The starting design is a 125-residue nanobody (VHH) modelled against ribosome-binding factor A from a Gammaproteobacteria bacterium. Its CDR3 loop lies across the target's strands, while CDR2 reaches from those strands to the neighboring helices.

Target sequence: MPKEFGRHERIAGSVQRGLAQLLSSEVNDPRVAGLTVTEVRVSSDCRHANVFVTKMTKATDQDIEDILEGIGRASGFLRSRLAKAMDLRRCPELHFEYDYNVQRASDLTALIDSVQPAEPESDG

Starting nanobody: QVQLQESGGGLVQAGGSLRLSCAASGRTLRDFNSGWFRKAPGKEREFVAAITRFGSNAYYADSVKGRFAFSRDNAKNTVYLQMNSLKPEDTAVYYCVARDQRGGVISEPDSYNYWGQGTQVTVSS

A model of the two together, with the target as the first chain:
Amino acid sequence: MPKEFGRHERIAGSVQRGLAQLLSSEVNDPRVAGLTVTEVRVSSDCRHANVFVTKMTKATDQDIEDILEGIGRASGFLRSRLAKAMDLRRCPELHFEYDYNVQRASDLTALIDSVQPAEPESDG
Amino acid sequence: QVQLQESGGGLVQAGGSLRLSCAASGRTLRDFNSGWFRKAPGKEREFVAAITRFGSNAYYADSVKGRFAFSRDNAKNTVYLQMNSLKPEDTAVYYCVARDQRGGVISEPDSYNYWGQGTQVTVSS
Repeated sequence: MPKEFGRHERIAGSVQRGLAQLLSSEVNDPRVAGLTVTEVRVSSDCRHANVFVTKMTKATDQDIEDILEGIGRASGFLRSRLAKAMDLRRCPELHFEYDYNVQRASDLTALIDSVQPAEPESDG
Repeated sequence: QVQLQESGGGLVQAGGSLRLSCAASGRTLRDFNSGWFRKAPGKEREFVAAITRFGSNAYYADSVKGRFAFSRDNAKNTVYLQMNSLKPEDTAVYYCVARDQRGGVISEPDSYNYWGQGTQVTVSS
């Protein structure tokens, strides 16, 4: 397999793990509290990363606007910390999007659980 | 569906300014990631700027950072690209783009499913 084919996927994994750690331990903005990184996609030239985030609780449109404002303000800090932690010559620029699919899937799961006796297995 | 209409292109001297507009019809741009790409002769389509849905901060290509400013006016269902300190290498057709689906990286043209017709910007020396 060519090196370039898999490089952006490796960087995406490293960014996802690094952001999960940083968001849990180093960002103080209450609007960003409780965010989960659900996916990271990195461009083929490795210069840009789309970072999908969600809260595990219901969020209104206003909540989502506040979340994206807060994490947008932190993006320079987060990119700087990632570059250090990952020892990258060039860390991708981070672009944050809210992941609506997790909230929709969570709503559907809650409906299914309300009609089923069996407890679902915990997801990691 | 959404239709995008660019305007504001033209001929300008180096160091000058232009403001591009992109009016949307059919649906509100609040529901979309939106942005600008450009294509110069002999070059591939190049990312210029974008904003994510509900986001308040725009993202810029390194080549335009500090010179271009993206803004959104929800009341007019319009986005703008203020282009300052223009250089001859900014000469291109500028396209307004939008995406309403979870997709790829905002800097990649294939991640956008709605495109305007383009407006020509020509920067003379």

Residues are numbered sequentially along each chain, not by an antibody scheme. In CDR3, R102 forms salt bridges with target E39 and D99, V105 rests against target R41, V42, S43 and H48, and I106 meets target N50 and H95. In CDR2, F54 nestles among target D61, I64, E65 and Y100, and Y59 lies beside target H95 and F96.

All structures and outcomes here are model predictions that have not been checked by experiment. Each mutant is compared with the parent sequence, meaning the best design up to that point.

## S56R

What happens when the small serine at CDR2 position 56 becomes arginine?

Result: S56R is predicted to bind more tightly. Serine only grazes E69 on a target helix, whereas arginine lies against it and forms a salt bridge. The longer reach and complementary charge probably explain the gain, and S56R joins the parent sequence.

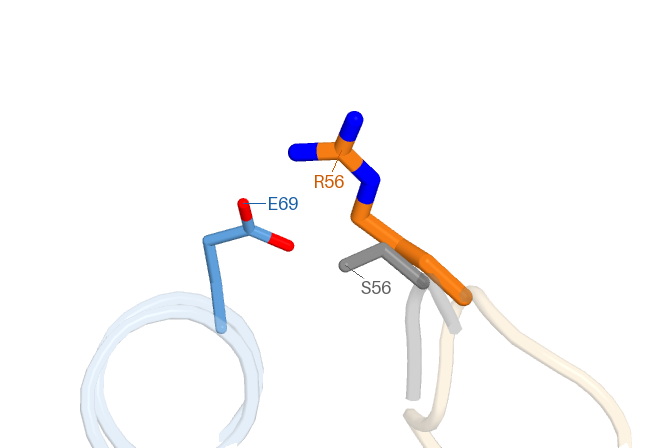
S56R beside target E69, with the old side chain in gray, the new one in orange and the target's residues in blue. Dashes in these pictures mark polar contacts in a single prediction; the description keeps to bonds found in a majority of the models.

## R102K

Can lysine stand in for arginine at position 102 in CDR3?

Result: The calculation rates R102K about level with the parent sequence, which keeps arginine. Lysine preserves the salt bridges to target E39 and D99 and the contact with target F52, suggesting that either long, positive side chain serves. The close approach to the like-charged target R41 disappears, but so does a salt bridge between binder D62 and target R47.

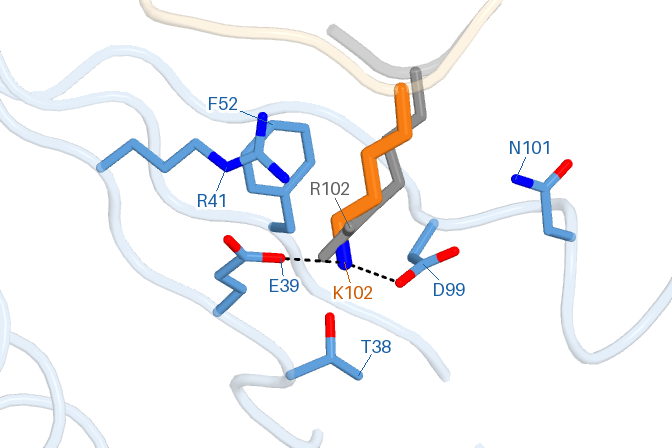
R102K with target E39, R41, F52 and D99.

## I106G

How does the design respond when isoleucine 106 in CDR3 becomes glycine?

Result: I106G is expected to be a much weaker binder and is dropped. Isoleucine leans on target H95 while its backbone hydrogen-bonds to target N50. The mutant cannot be placed reliably on the target, so its contacts are unknown, though lost packing and a floppier loop are plausible causes.

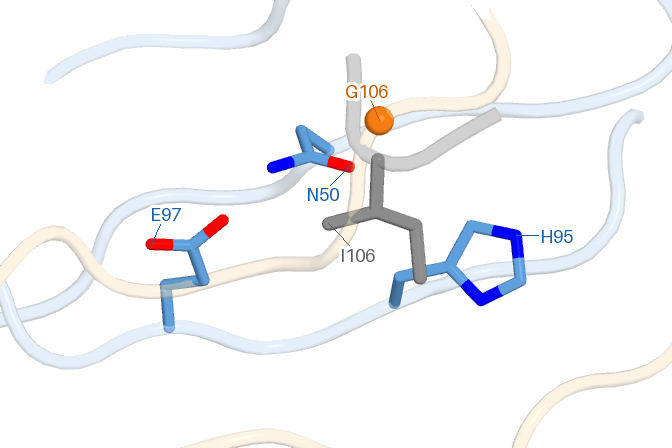
I106G laid onto the parent's pose, with target N50, H95 and E97.

## T52V

Threonine and valine have nearly the same shape, so does T52V in CDR2 matter?

Result: T52V is predicted to stabilize the complex and is carried forward. Both residues sit against target E97, and binder D62 loses its salt bridge to target R47, so the contacts do not explain the gain. One possibility is that a methyl group is easier to bury here than a hydroxyl.

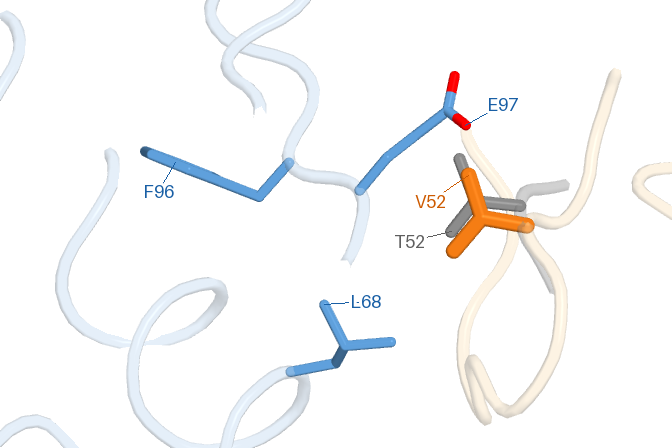
T52V with target L68, F96 and E97.

## R53W

What does tryptophan do in place of arginine 53 in CDR2?

Result: R53W is strongly disfavored by the calculation, and arginine stays. R53 lies along target Y100, but the mutant yields no trustworthy binding arrangement. The broad, rigid ring may not fit where a flexible chain does.

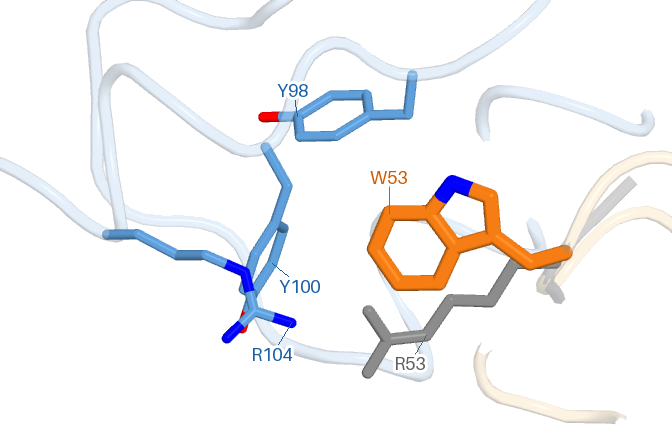
R53W with target Y98, Y100 and R104.

## G104S

Does giving CDR3 glycine 104 a serine side chain change the prediction?

Result: G104S is expected to bind about as well as the parent sequence and is not adopted. In the parent, glycine only skims target R41, N50, F52 and E97. Serine makes a backbone hydrogen bond to target N50, while binder R102 loses its packing against target D99, and these changes may offset each other.

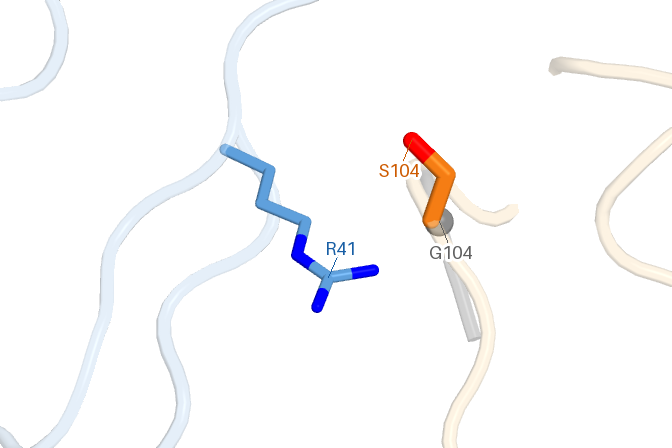
G104S beside target R41.

## R56D

What follows from reversing the charge at CDR2 position 56 with R56D?

Result: This mutant is predicted to bind far more weakly, so R56 remains. Arginine only brushes target E69 in the current parent's model, and aspartate makes no lasting contact with the target. That small difference hardly accounts for the drop, but a negative charge facing an acidic helix could, which also fits arginine's advantage over serine.

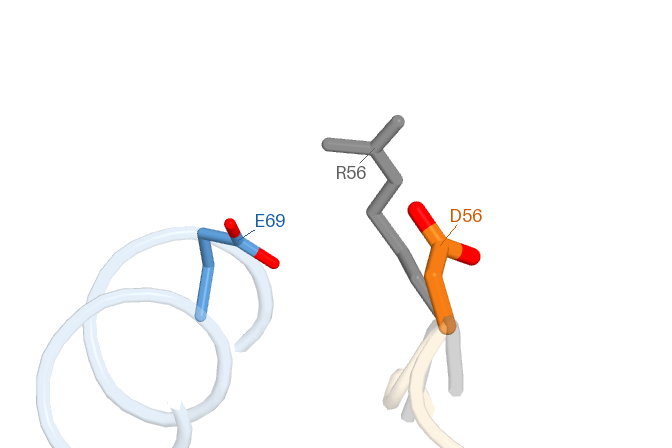
R56D beside target E69.

## I106R

How does a long, charged arginine fare in place of CDR3 isoleucine 106?

Result: I106R is predicted to destabilize the complex severely and is set aside. No dependable structure emerges to show what becomes of isoleucine's contacts with target N50 and H95. Arginine may be too long for the site, or its charge too costly to bury.

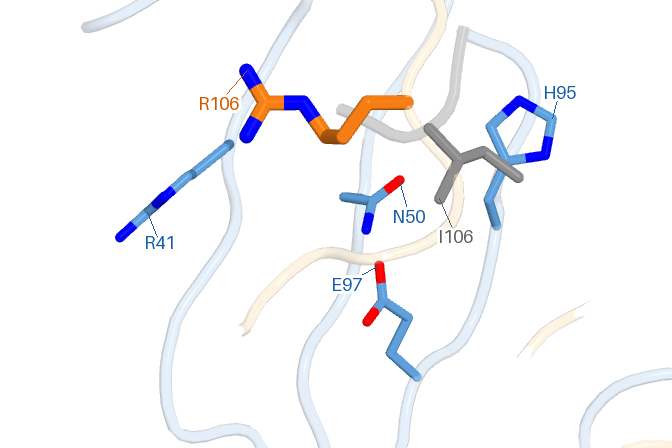
I106R laid onto the parent's pose, with target R41, N50, H95 and E97.

## I106Q

What about I106Q, which puts a polar but neutral side chain at the same position?

Result: Predicted binding is essentially unchanged, and isoleucine is retained. Glutamine hydrogen-bonds to target N50, replacing the backbone bond and the packing against target H95. Binder Y59 loses its hydrogen bond to target F96 and gains contact with target H48, which binder S107 gives up. The site seems to tolerate polarity in an uncharged, medium-sized residue.

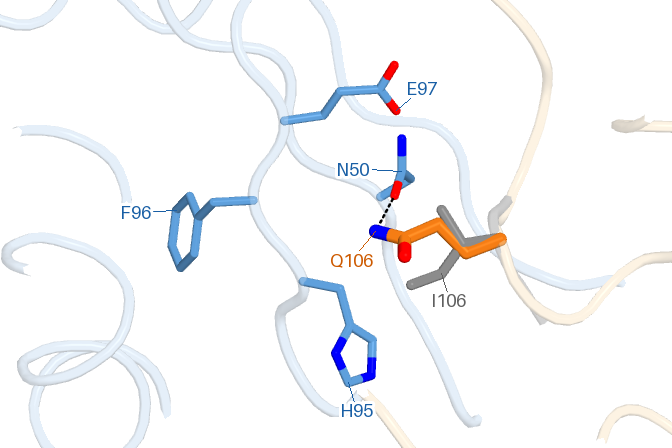
I106Q with target N50, H95, F96 and E97.

## G103N

What is the effect of replacing glycine 103 in CDR3 with asparagine?

Result: The calculation neither favors nor disfavors G103N, so glycine stays. Its backbone hydrogen bond to target R41 gives way to a glancing contact in the mutant, which suggests that this bond is dispensable.

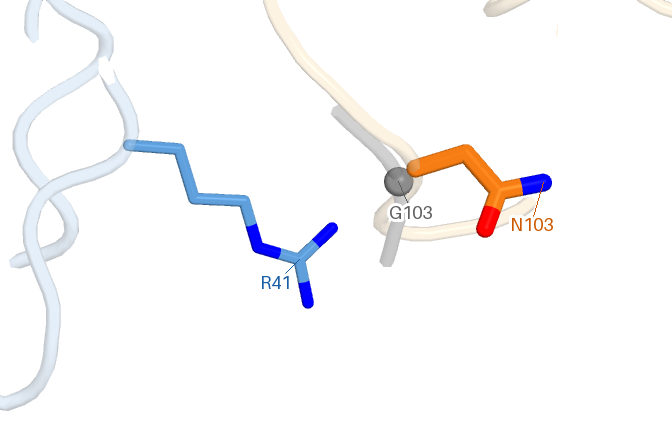
G103N beside target R41.

## I106L

Leucine is an isomer of isoleucine that branches farther from the backbone. Does I106L make a difference?

Result: I106L is expected to be a stronger binder and enters the parent sequence. Leucine keeps the backbone hydrogen bond to target N50 and the packing against target H95, and binder S107 gains a hydrogen bond to target H48. The shifted branch may let this stretch of CDR3 settle more comfortably on the strands.

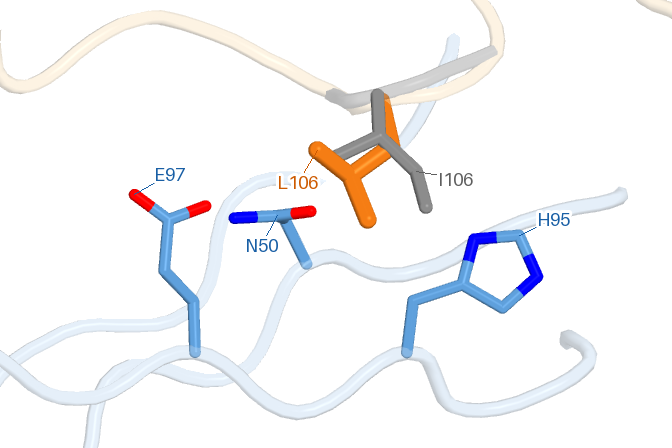
I106L with target N50, H95 and E97.

## S107D

One residue along in CDR3, what happens when serine 107 becomes aspartate?

Result: Much weaker binding is predicted for S107D, and it is discarded. Aspartate still touches and hydrogen-bonds to target H48, but it brings a negative charge close to target D45. Binder V105 also loses its packing with target H48, as does binder E108 with target S43. Repulsion probably unsettles the loop.

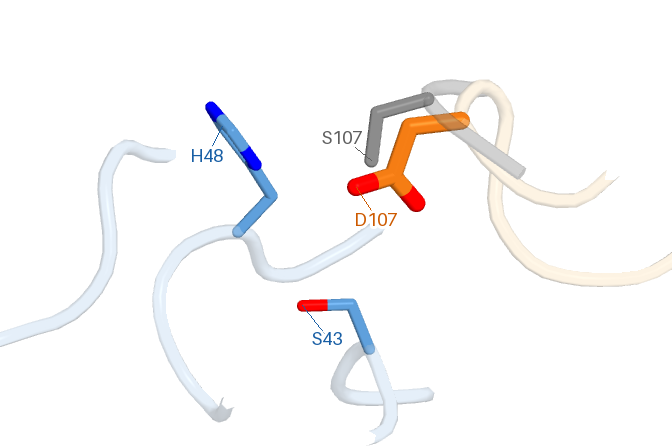
S107D with target S43 and H48.

## R53I

How does isoleucine compare with arginine at CDR2 position 53?

Result: R53I is predicted to bind about equally well, leaving the parent sequence as it is. Arginine's packing against target Y100 is reduced to light touches on target L68 and Y100. Neither the charge nor that packing seems essential, which points to bulk or shape as tryptophan's problem.

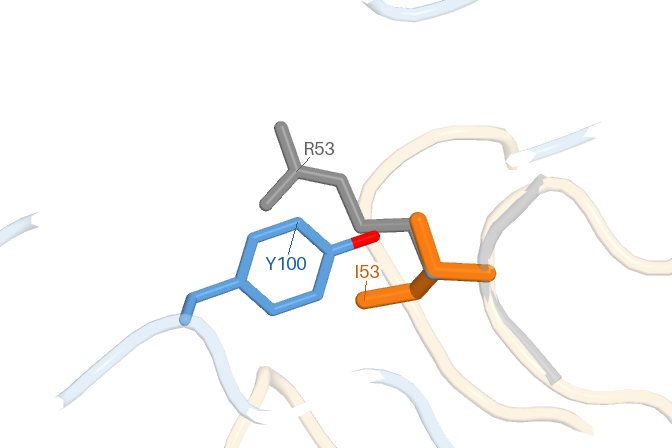
R53I beside target Y100.

## L106Y

What does an aromatic ring bring to CDR3 when leucine 106 becomes tyrosine?

Result: The calculation heavily disfavors L106Y, so leucine is kept. Tyrosine retains leucine's contacts with target N50 and H95 and even adds a hydrogen bond to the latter. However, binder S107 loses both its hydrogen bond and its packing with target H48. The ring probably displaces its neighbor, costing more than the new bond returns.

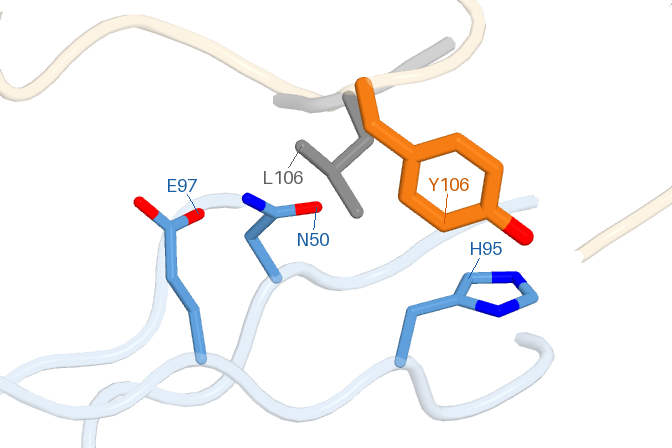
L106Y with target N50, H95 and E97.

## Y59F

What happens when Y59F removes the hydroxyl from this CDR2 tyrosine?

Result: Y59F is predicted to destabilize the complex and is not kept. The ring still rests on target H95, but the hydrogen bond to the backbone of target F96 is gone. Binder L106 trades its backbone bond to target N50 for simple packing and loses its hold on target H95, while binder S107 loses its bond to target H48. The hydroxyl thus appears to help position CDR3 too.

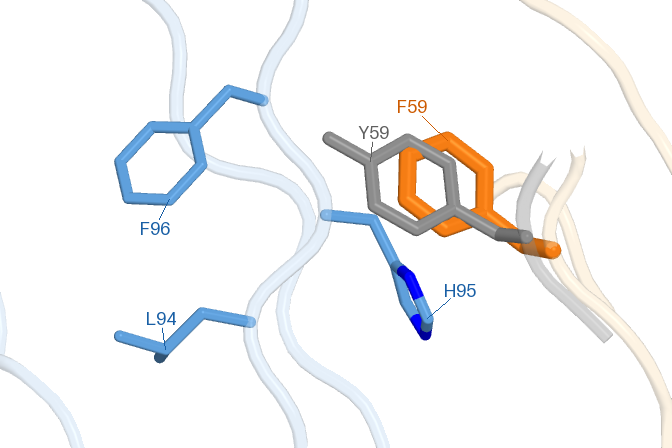
Y59F with target L94, H95 and F96.

## R99T

How does a short, neutral threonine perform in place of arginine 99 in CDR3?

Result: R99T leaves the predicted stability about the same, and arginine remains. The salt bridge to target E97 disappears, and threonine finds no consistent partner. Binder G104 gains a backbone hydrogen bond to target N50, while binder V105 loses its packing with target H48. The bridge may contribute little, or the new bond may compensate.

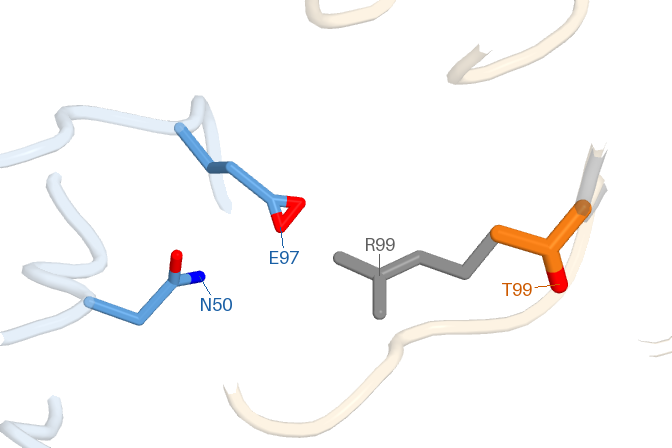
R99T with target N50 and E97.

## What the target wants

The best design overall is T52V+S56R+I106L. It is predicted to bind far more tightly than the starting nanobody, and its interface is modelled with confidence.

Final nanobody: QVQLQESGGGLVQAGGSLRLSCAASGRTLRDFNSGWFRKAPGKEREFVAAIVRFGRNAYYADSVKGRFAFSRDNAKNTVYLQMNSLKPEDTAVYYCVARDQRGGVLSEPDSYNYWGQGTQVTVSS

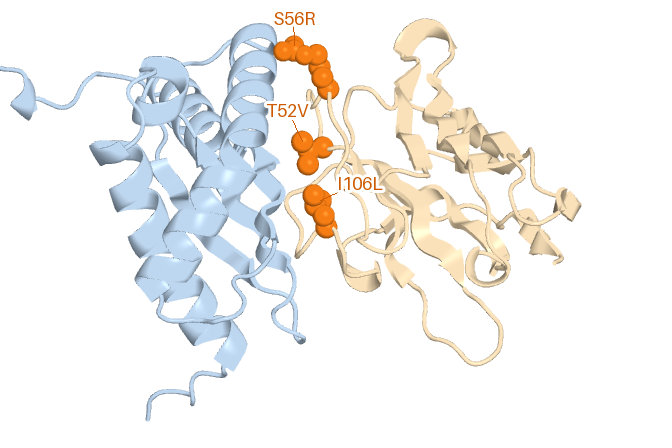
The final complex, with the target in pale blue, the binder in pale orange and the substituted side chains as orange spheres.

Along the target's strands, the predictions favor a medium-sized, uncharged residue at binder position 106, with leucine ahead of isoleucine and glutamine. They also favor tyrosine at 59, its hydroxyl reaching the backbone of target F96, and serine over aspartate at 107, beside target H48. Either arginine or lysine at 102 pairs with target E39 and D99.

On the helical side, they favor a positive charge at binder position 56, where arginine bridges to target E65, D66 and E69 in the final model. Nonpolar valine is preferred at 52, against target L68 and E97. Binder F54 and V105 also make broad contacts, though neither is varied here.

Binder positions 53, 99, 103 and 104 each tolerate a substitution without predicted gain. The calculation argues against acidic residues at 56 or 107, tryptophan at 53, loss of the hydroxyl at 59, and glycine, arginine or tyrosine at 106.